The target is an SLH domain-containing protein from Beutenbergiaceae.

Target sequence: MPDGTRQFRPLEPINRDAMAAFLYRLADVEDYVPAAPMPFADVAPGAQFATEIAWVAEVGISTGWVGNDGTVIFRPVTPIARDAIAAFLSRYDALD

Starting nanobody, numbered sequentially along the chain: EVQLVESGGGLVQAGGSLRLSCVASGITVAIYTLAWYRQPPGNERDWVATIPIAATYYADSVKGRFTVSRDNAKNTLYLQMNSLEPEDTATYYCWDNDNKIWGQGTLVTVSS

Co-folded model of the target and the binder:
Amino acid sequence: MPDGTRQFRPLEPINRDAMAAFLYRLADVEDYVPAAPMPFADVAPGAQFATEIAWVAEVGISTGWVGNDGTVIFRPVTPIARDAIAAFLSRYDALD
Amino acid sequence: EVQLVESGGGLVQAGGSLRLSCVASGITVAIYTLAWYRQPPGNERDWVATIPIAATYYADSVKGRFTVSRDNAKNTLYLQMNSLEPEDTATYYCWDNDNKIWGQGTLVTVSS
């Protein structure tokens, strides 16, 4: 057996919707029903991980982007950058 | 039925302040995605600010001067406008992004 020390592996790029789903599962969220309508124009009803995306918005982990017309989007099928992963994890750790 | 009623517009000197109100019925201001837009005379409607449940966004032209807030007890959205400039002259509209409903608008005139 190695000395029991686990090697740190940097996170690989994953899509933003999958990252929301990962954090939702990590938080062991139960009985969540979105309190608010979906704030992101690019997340349709019934879209993959829509519930998890609503959750990360509601708890403040991800707020998305705003366009010049005031439209807010999430970019669910965009690979998440490493610095955005760190920001999501930091906000996740700050949840009470 | 969803209704949005703006108020608080008027004539103000450049450098002055106004607070606009948008009283909502038929929705819960605390959780809906709401926004402010403005239409300068003879021009298209421009975005001012959007407030979804956990964030607030501002157009670059108003950052640092305008603040959007919710008063959940009064079911009211506010727009606090400071350091007003003549270019801020417009009819200001409240927008419910979730139901796609506009208010009637309130006129703000900023004089030199």

All structures and binding changes here come from a computational model and are not measured.

## Threonine 33 to isoleucine

The first variant changes threonine 33 to isoleucine in the binder's CDR1, where the threonine only grazes target Pro39. It is strongly disfavored by the calculation relative to the starting design, which remains the current lead. The model cannot place the variant on the target with confidence. The site may need threonine's hydroxyl or lack room for a larger side chain, but so faint a contact does not explain the loss.

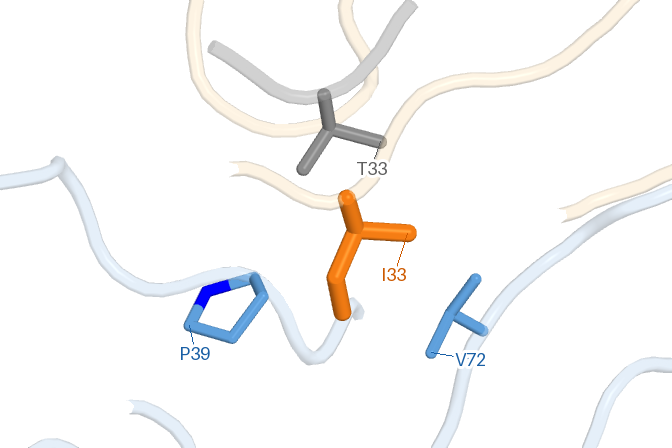
Threonine 33 to isoleucine near target Pro39 and Val72, with the old side chain gray, the new one orange and target residues blue. Only one of the repeated predictions is pictured each time, with dashes for its possible hydrogen bonds; the text goes by what most predictions agree on, which may be fewer bonds.

## Tyrosine 32 to arginine

Binder Tyr32, also in CDR1, rests against target Pro37. With the mutation of tyrosine 32 to arginine, predicted affinity falls sharply, and the starting design stays ahead. No reliable bound arrangement emerges. Aromatic rings stack well on proline, and a flexible, charged side chain is probably a poor substitute for that flat face.

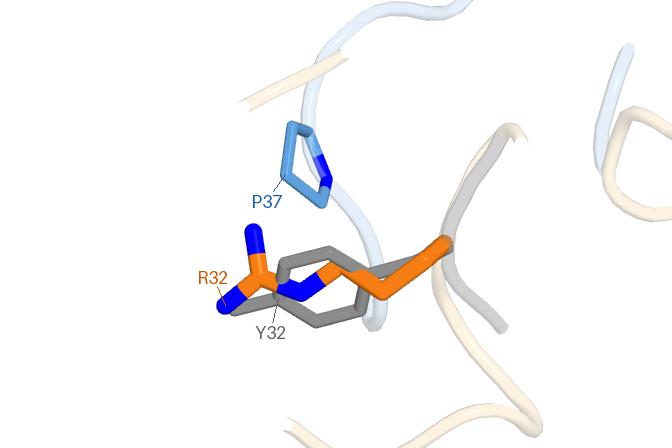
Tyrosine 32 to arginine, with target Pro37.

## Tyrosine 32 to serine

Changing tyrosine 32 to serine keeps a hydroxyl but removes the ring that meets target Pro37. This variant badly underperforms the current lead in silico and is dropped. Its position on the target is uncertain. Serine is likely too short to cover the proline, and a hydroxyl alone appears not to be enough.

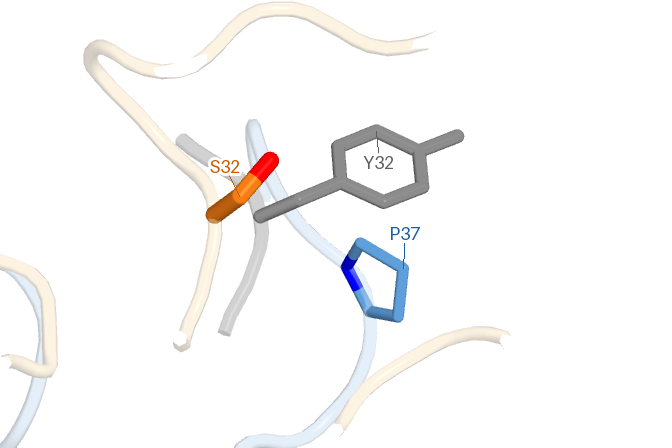
Tyrosine 32 to serine, beside target Pro37.

## Tyrosine 32 to aspartate

The mutation of tyrosine 32 to aspartate puts a short acid in place of the ring lying on target Pro37. It is predicted to weaken binding greatly, so the tyrosine stays. Again the model finds no trustworthy complex. Proline offers a carboxylate no partner, and the failure of positive, neutral and negative replacements suggests that the missing ring matters more than charge.

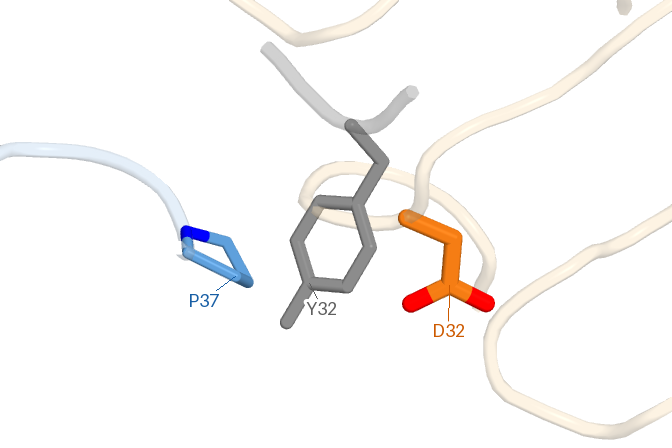
Tyrosine 32 to aspartate, shown with target Pro37.

## Isoleucine 53 to tyrosine

In CDR2, binder Ile53 leans on target Glu58. Mutating isoleucine 53 to tyrosine is computed to be unfavorable, and the current lead is unchanged. The tyrosine still meets Glu58 and also reaches target Ala36, Pro39 and Ala57. These added contacts do not account for the decline. Perhaps isoleucine's compact, branched shape suits the loop better; touching more of the target need not mean fitting it well.

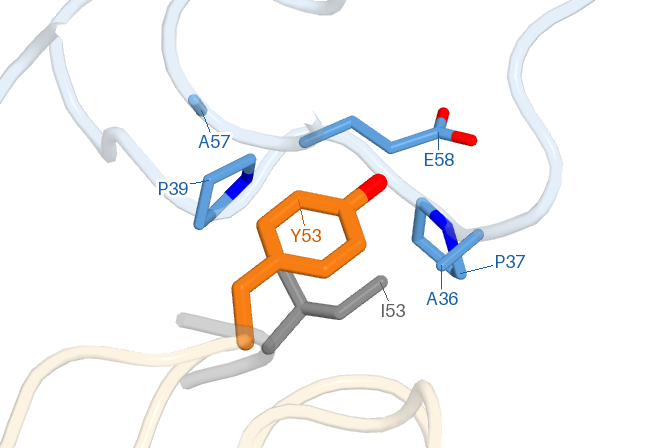
Isoleucine 53 to tyrosine, among target Ala36, Pro37, Pro39, Ala57 and Glu58.

## Asparagine 97 to glutamine

Binder Asn97 in CDR3 has no consistent contact with the target. Changing asparagine 97 to glutamine, which is one methylene longer, lowers predicted affinity, and the variant is set aside. The glutamine brushes target Pro39 and Gly70, while binder Ile31 picks up target Ala35. The longer amide may approach the surface without finding a hydrogen-bond partner, though the contacts give no clear cause.

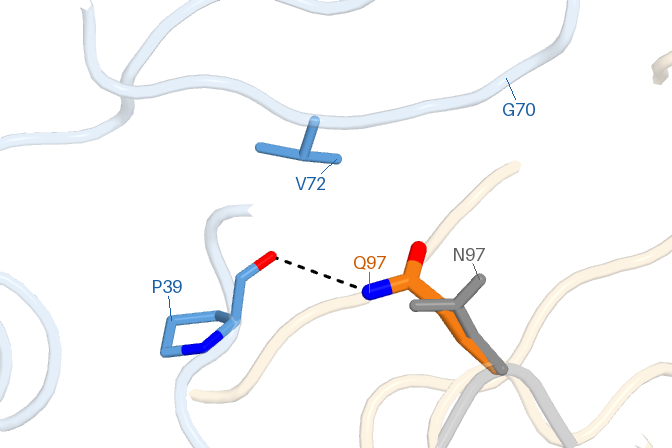
Asparagine 97 to glutamine, near target Pro39, Gly70 and Val72.

## Alanine 54 to histidine

This variant changes alanine 54 to histidine in CDR2, where the alanine only skims target Ala57, Glu58, Gly60 and Thr63. It outperforms the starting design in silico and becomes the current lead.

His54 hydrogen-bonds to the backbone of target Glu58 and lies against Gly60. Binder Tyr57 gains a hydrogen bond to the backbone of target Gly64, while binder Ile53 loses its contact with Glu58. Target Glu58 sits near the end of a helix, where backbone carbonyls are often exposed, so a ring that can both donate a hydrogen bond and cover the nearby glycine plausibly fits well.

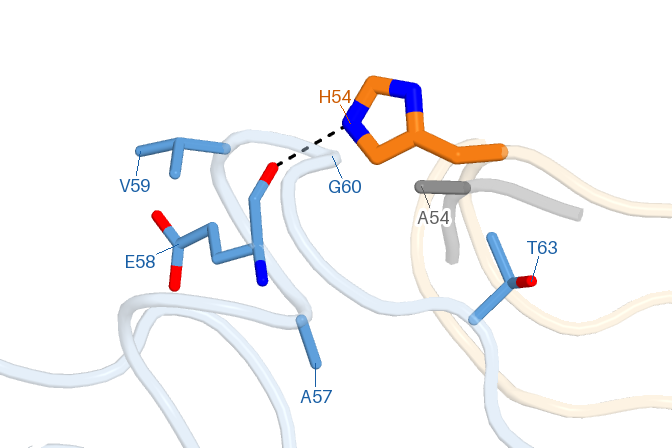
Alanine 54 to histidine, with target Ala57, Glu58, Val59, Gly60 and Thr63.

## Threonine 28 to aspartate

Binder Thr28 in CDR1 makes no lasting contact with the target. Mutating threonine 28 to aspartate leaves predicted affinity essentially unchanged, and the mutation is not carried forward. The aspartate also stays clear of the target, which probably explains why the added charge has so little effect.

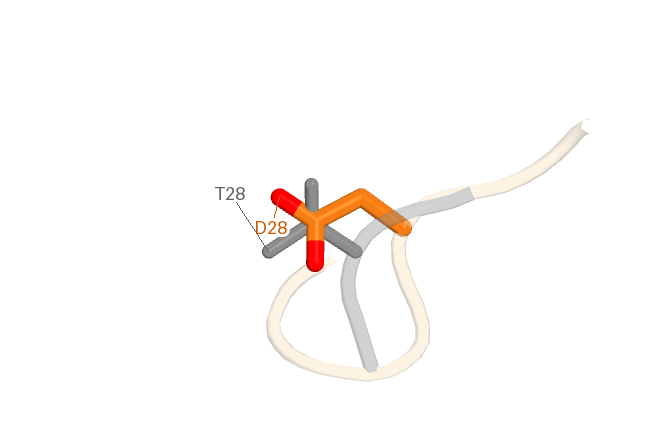
Threonine 28 to aspartate, with no target residue close enough to be drawn.

## Histidine 54 to glycine, aspartate 98 to tyrosine

Two mutations come together here: histidine 54 to glycine and, in CDR3, aspartate 98 to tyrosine. In the current lead, His54 bonds to the target's Glu58 backbone and covers Gly60, while Asp98 sits against target Pro37. The pair is computed to be highly unfavorable, and neither is kept.

Gly54 has no stable contact with the target, and Tyr98 meets the same proline as the aspartate did. Losing the histidine's interactions is a plausible cause, but this variant cannot separate the effects of its mutations.

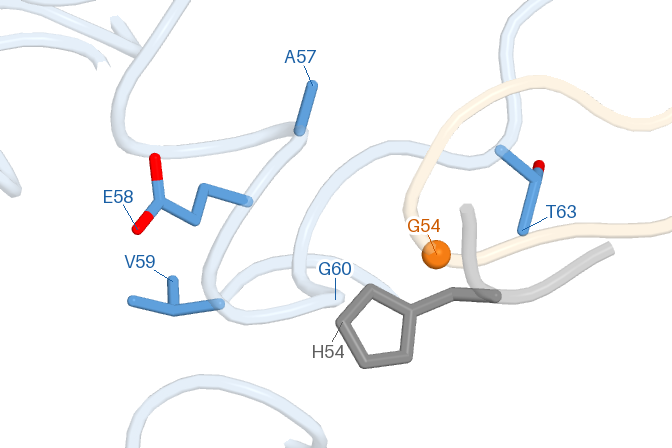
Histidine 54 to glycine, with target Ala57, Glu58, Val59, Gly60 and Thr63.

## Histidine 54 to leucine

Changing histidine 54 to leucine swaps the ring that engages target Glu58 and Gly60 for a hydrocarbon of similar size. Predicted affinity drops steeply, so the current lead keeps His54. Leucine still touches Gly60, and binder Ile53 regains target Glu58, but the hydrogen bond to the Glu58 backbone is gone. Bulk alone seems insufficient here, and leucine may shield a polar backbone group from water without satisfying it.

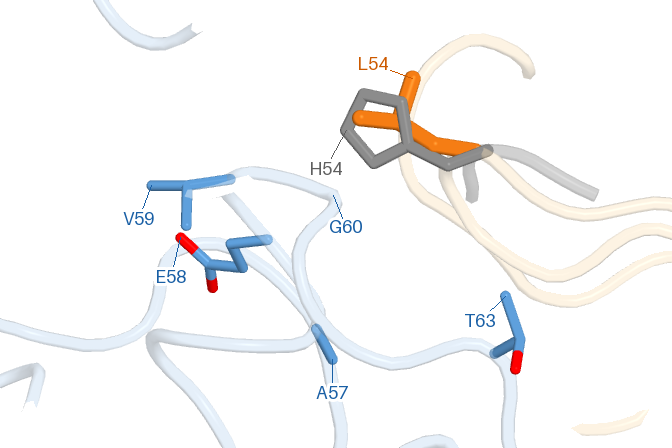
Histidine 54 to leucine, alongside target Ala57, Glu58, Val59, Gly60 and Thr63.

## Asparagine 97 to tryptophan, aspartate 98 to asparagine

This CDR3 variant combines asparagine 97 to tryptophan with aspartate 98 to asparagine. In the current lead, Asn97 just reaches target Pro39 and Asp98 contacts target Pro37. The combination is favored by the calculation and takes over as the current lead.

Trp97 spreads across target Pro39, Phe40 and Ala41. Asn98 stays on Pro37 and adds a hydrogen bond to the backbone of target Met38, and binder Ile31 now meets Pro37 too. A broad indole suits this nonpolar loop, which may be why it is accommodated where glutamine was not. Asparagine, unlike aspartate, can donate a hydrogen bond. Either mutation or both could be responsible for the gain.

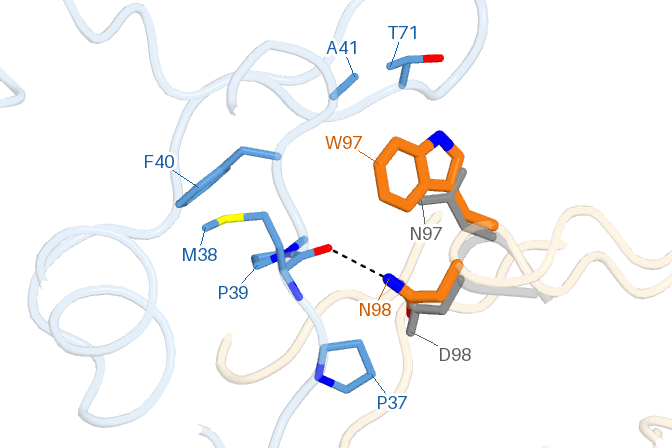
Asparagine 97 to tryptophan and aspartate 98 to asparagine, with target Pro37, Met38, Pro39, Phe40, Ala41 and Thr71.

## Tyrosine 32 to serine, with Trp97 and Asn98

The mutation of tyrosine 32 to serine is now made in the current lead, where Tyr32 still lies on target Pro37. It is predicted to weaken binding severely and is discarded.

This time the complex can be modelled, and Ser32 makes no sustained target contact. Binder Ile31 lets go of Pro37, and Trp97 leaves target Pro39, gaining contact with target Thr71 and a hydrogen bond to the Gly70 backbone. Binder His54 adds target Val59. These shifts suggest that Tyr32 also helps hold its neighbors against the proline-rich loop.

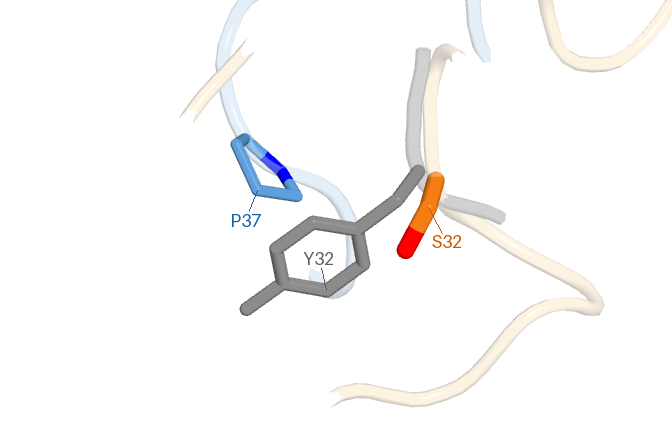
Tyrosine 32 to serine, next to target Pro37.

## Isoleucine 53 to proline

Binder Ile53 again touches target Glu58 in the current lead. The variant changing isoleucine 53 to proline underperforms in silico and is not adopted. Pro53 makes only a glancing contact with target Pro39. Binder His54 gains target Val59 but no longer presses against Glu58. Proline has less reach and restricts the backbone, so this result, like that for tyrosine, may reflect a preference for isoleucine's shape.

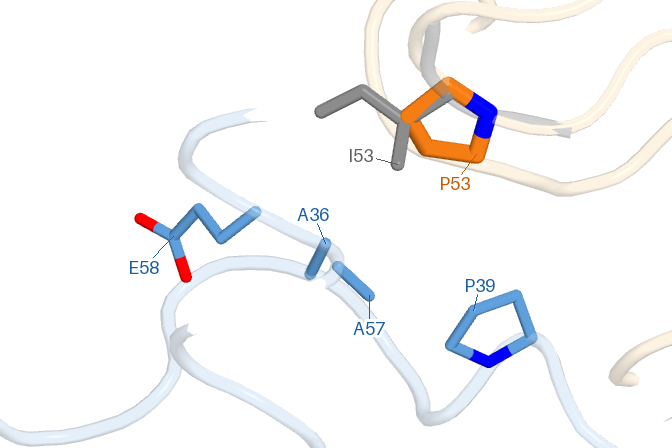
Isoleucine 53 to proline, near target Ala36, Pro39, Ala57 and Glu58.

## Tyrosine 32 to isoleucine

Mutating tyrosine 32 to isoleucine offers target Pro37 an aliphatic side chain in place of its aromatic partner. The calculation heavily disfavors this variant, and the current lead stands. The model cannot settle on a bound structure. Hydrophobicity alone is apparently not enough, which fits a need for tyrosine's flat ring or its reach.

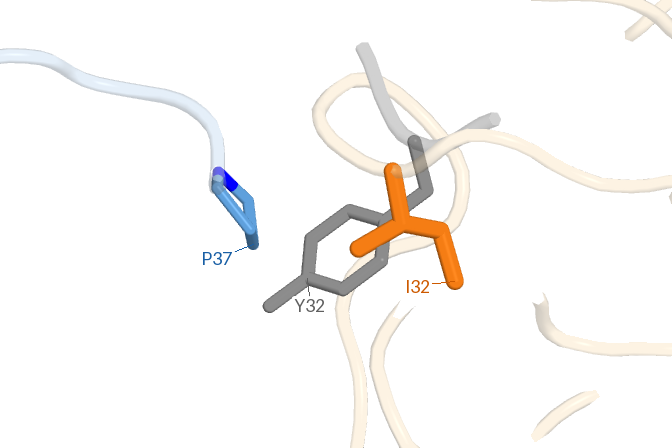
Tyrosine 32 to isoleucine, with target Pro37.

## Proline 52 to leucine

Binder Pro52 in CDR2 lightly touches target Pro39 and Val72. With proline 52 to leucine, predicted affinity rises, and this variant becomes the current lead.

Leu52 sits firmly against Val72, on a strand of the target. Binder His54 gains target Val59 and gives up its close packing with Glu58 while keeping the backbone hydrogen bond, and binder Ile31 loses target Pro37. The longer nonpolar side chain probably fills space beside the valine that proline leaves open, and it may also relax the loop.

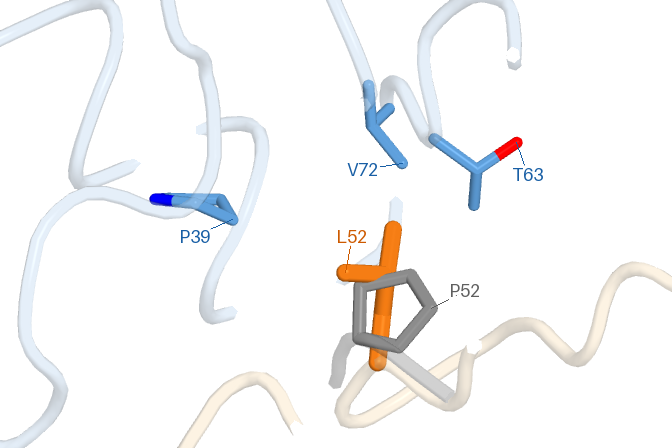
Proline 52 to leucine, with target Pro39, Thr63 and Val72.

## Threonine 50 to aspartate

Binder Thr50 in CDR2 hydrogen-bonds to the backbone of target Gly70. Changing threonine 50 to aspartate is computed to be very unfavorable, so the threonine is retained. The variant has no dependable placement on the target. If the hydroxyl donates to the glycine's carbonyl, a carboxylate could not replace it, and burying a charge there would likely cost more still.

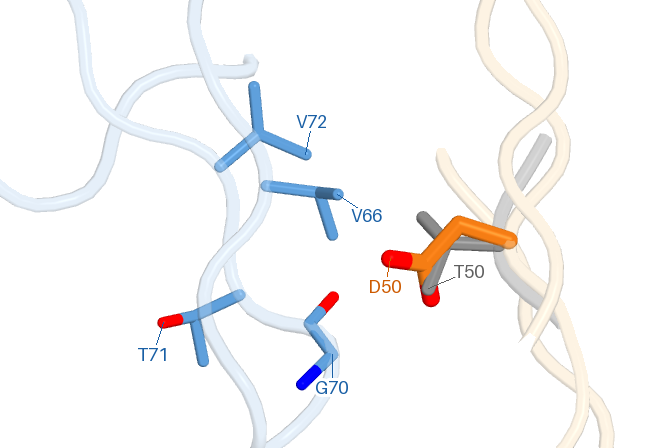
Threonine 50 to aspartate, laid onto the earlier design's pose, with target Val66, Gly70, Thr71 and Val72.

## What the predictions favor

The best design overall carries proline 52 to leucine, alanine 54 to histidine, asparagine 97 to tryptophan and aspartate 98 to asparagine. It far outperforms the starting nanobody in silico, and its interface is modelled with confidence.

Final sequence: EVQLVESGGGLVQAGGSLRLSCVASGITVAIYTLAWYRQPPGNERDWVATILIHATYYADSVKGRFTVSRDNAKNTLYLQMNSLEPEDTATYYCWDWNNKIWGQGTLVTVSS

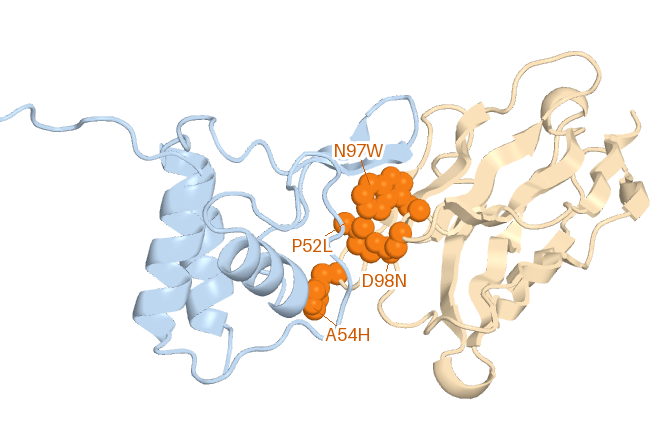
The final complex, with the target pale blue, the binder pale orange and side chains that differ from the start as orange spheres.

The predictions favor a binder that covers the target's nonpolar patches and hydrogen-bonds to its exposed backbone. Along the target's Ala36 to Ala41 loop, binder Tyr32 on Pro37 tolerates none of the replacements tried and appears to need its aromatic ring. Binder Trp97 and Asn98, favored as a pair, supply a broad nonpolar face and a neutral amide for the same loop.

In CDR2, the preferences are a hydroxyl at position 50 for target Gly70, a nonpolar leucine at 52 for Val72, isoleucine at 53 beside Glu58, and a hydrogen-bonding ring at 54 for the Glu58 backbone. Binder Tyr57 bonds to target Thr63 and Gly64, while framework Tyr37 and Trp47 engage the target's Val66 to Gly70 stretch, though none of these binder residues was mutated.

The calculations argue against nonaromatic residues at binder position 32, isoleucine at 33, an acid at 50, tyrosine or proline at 53, leucine at 54 and glutamine at 97. Extra contacts alone do not ensure a predicted gain, and an added charge away from the interface, at position 28, brings none.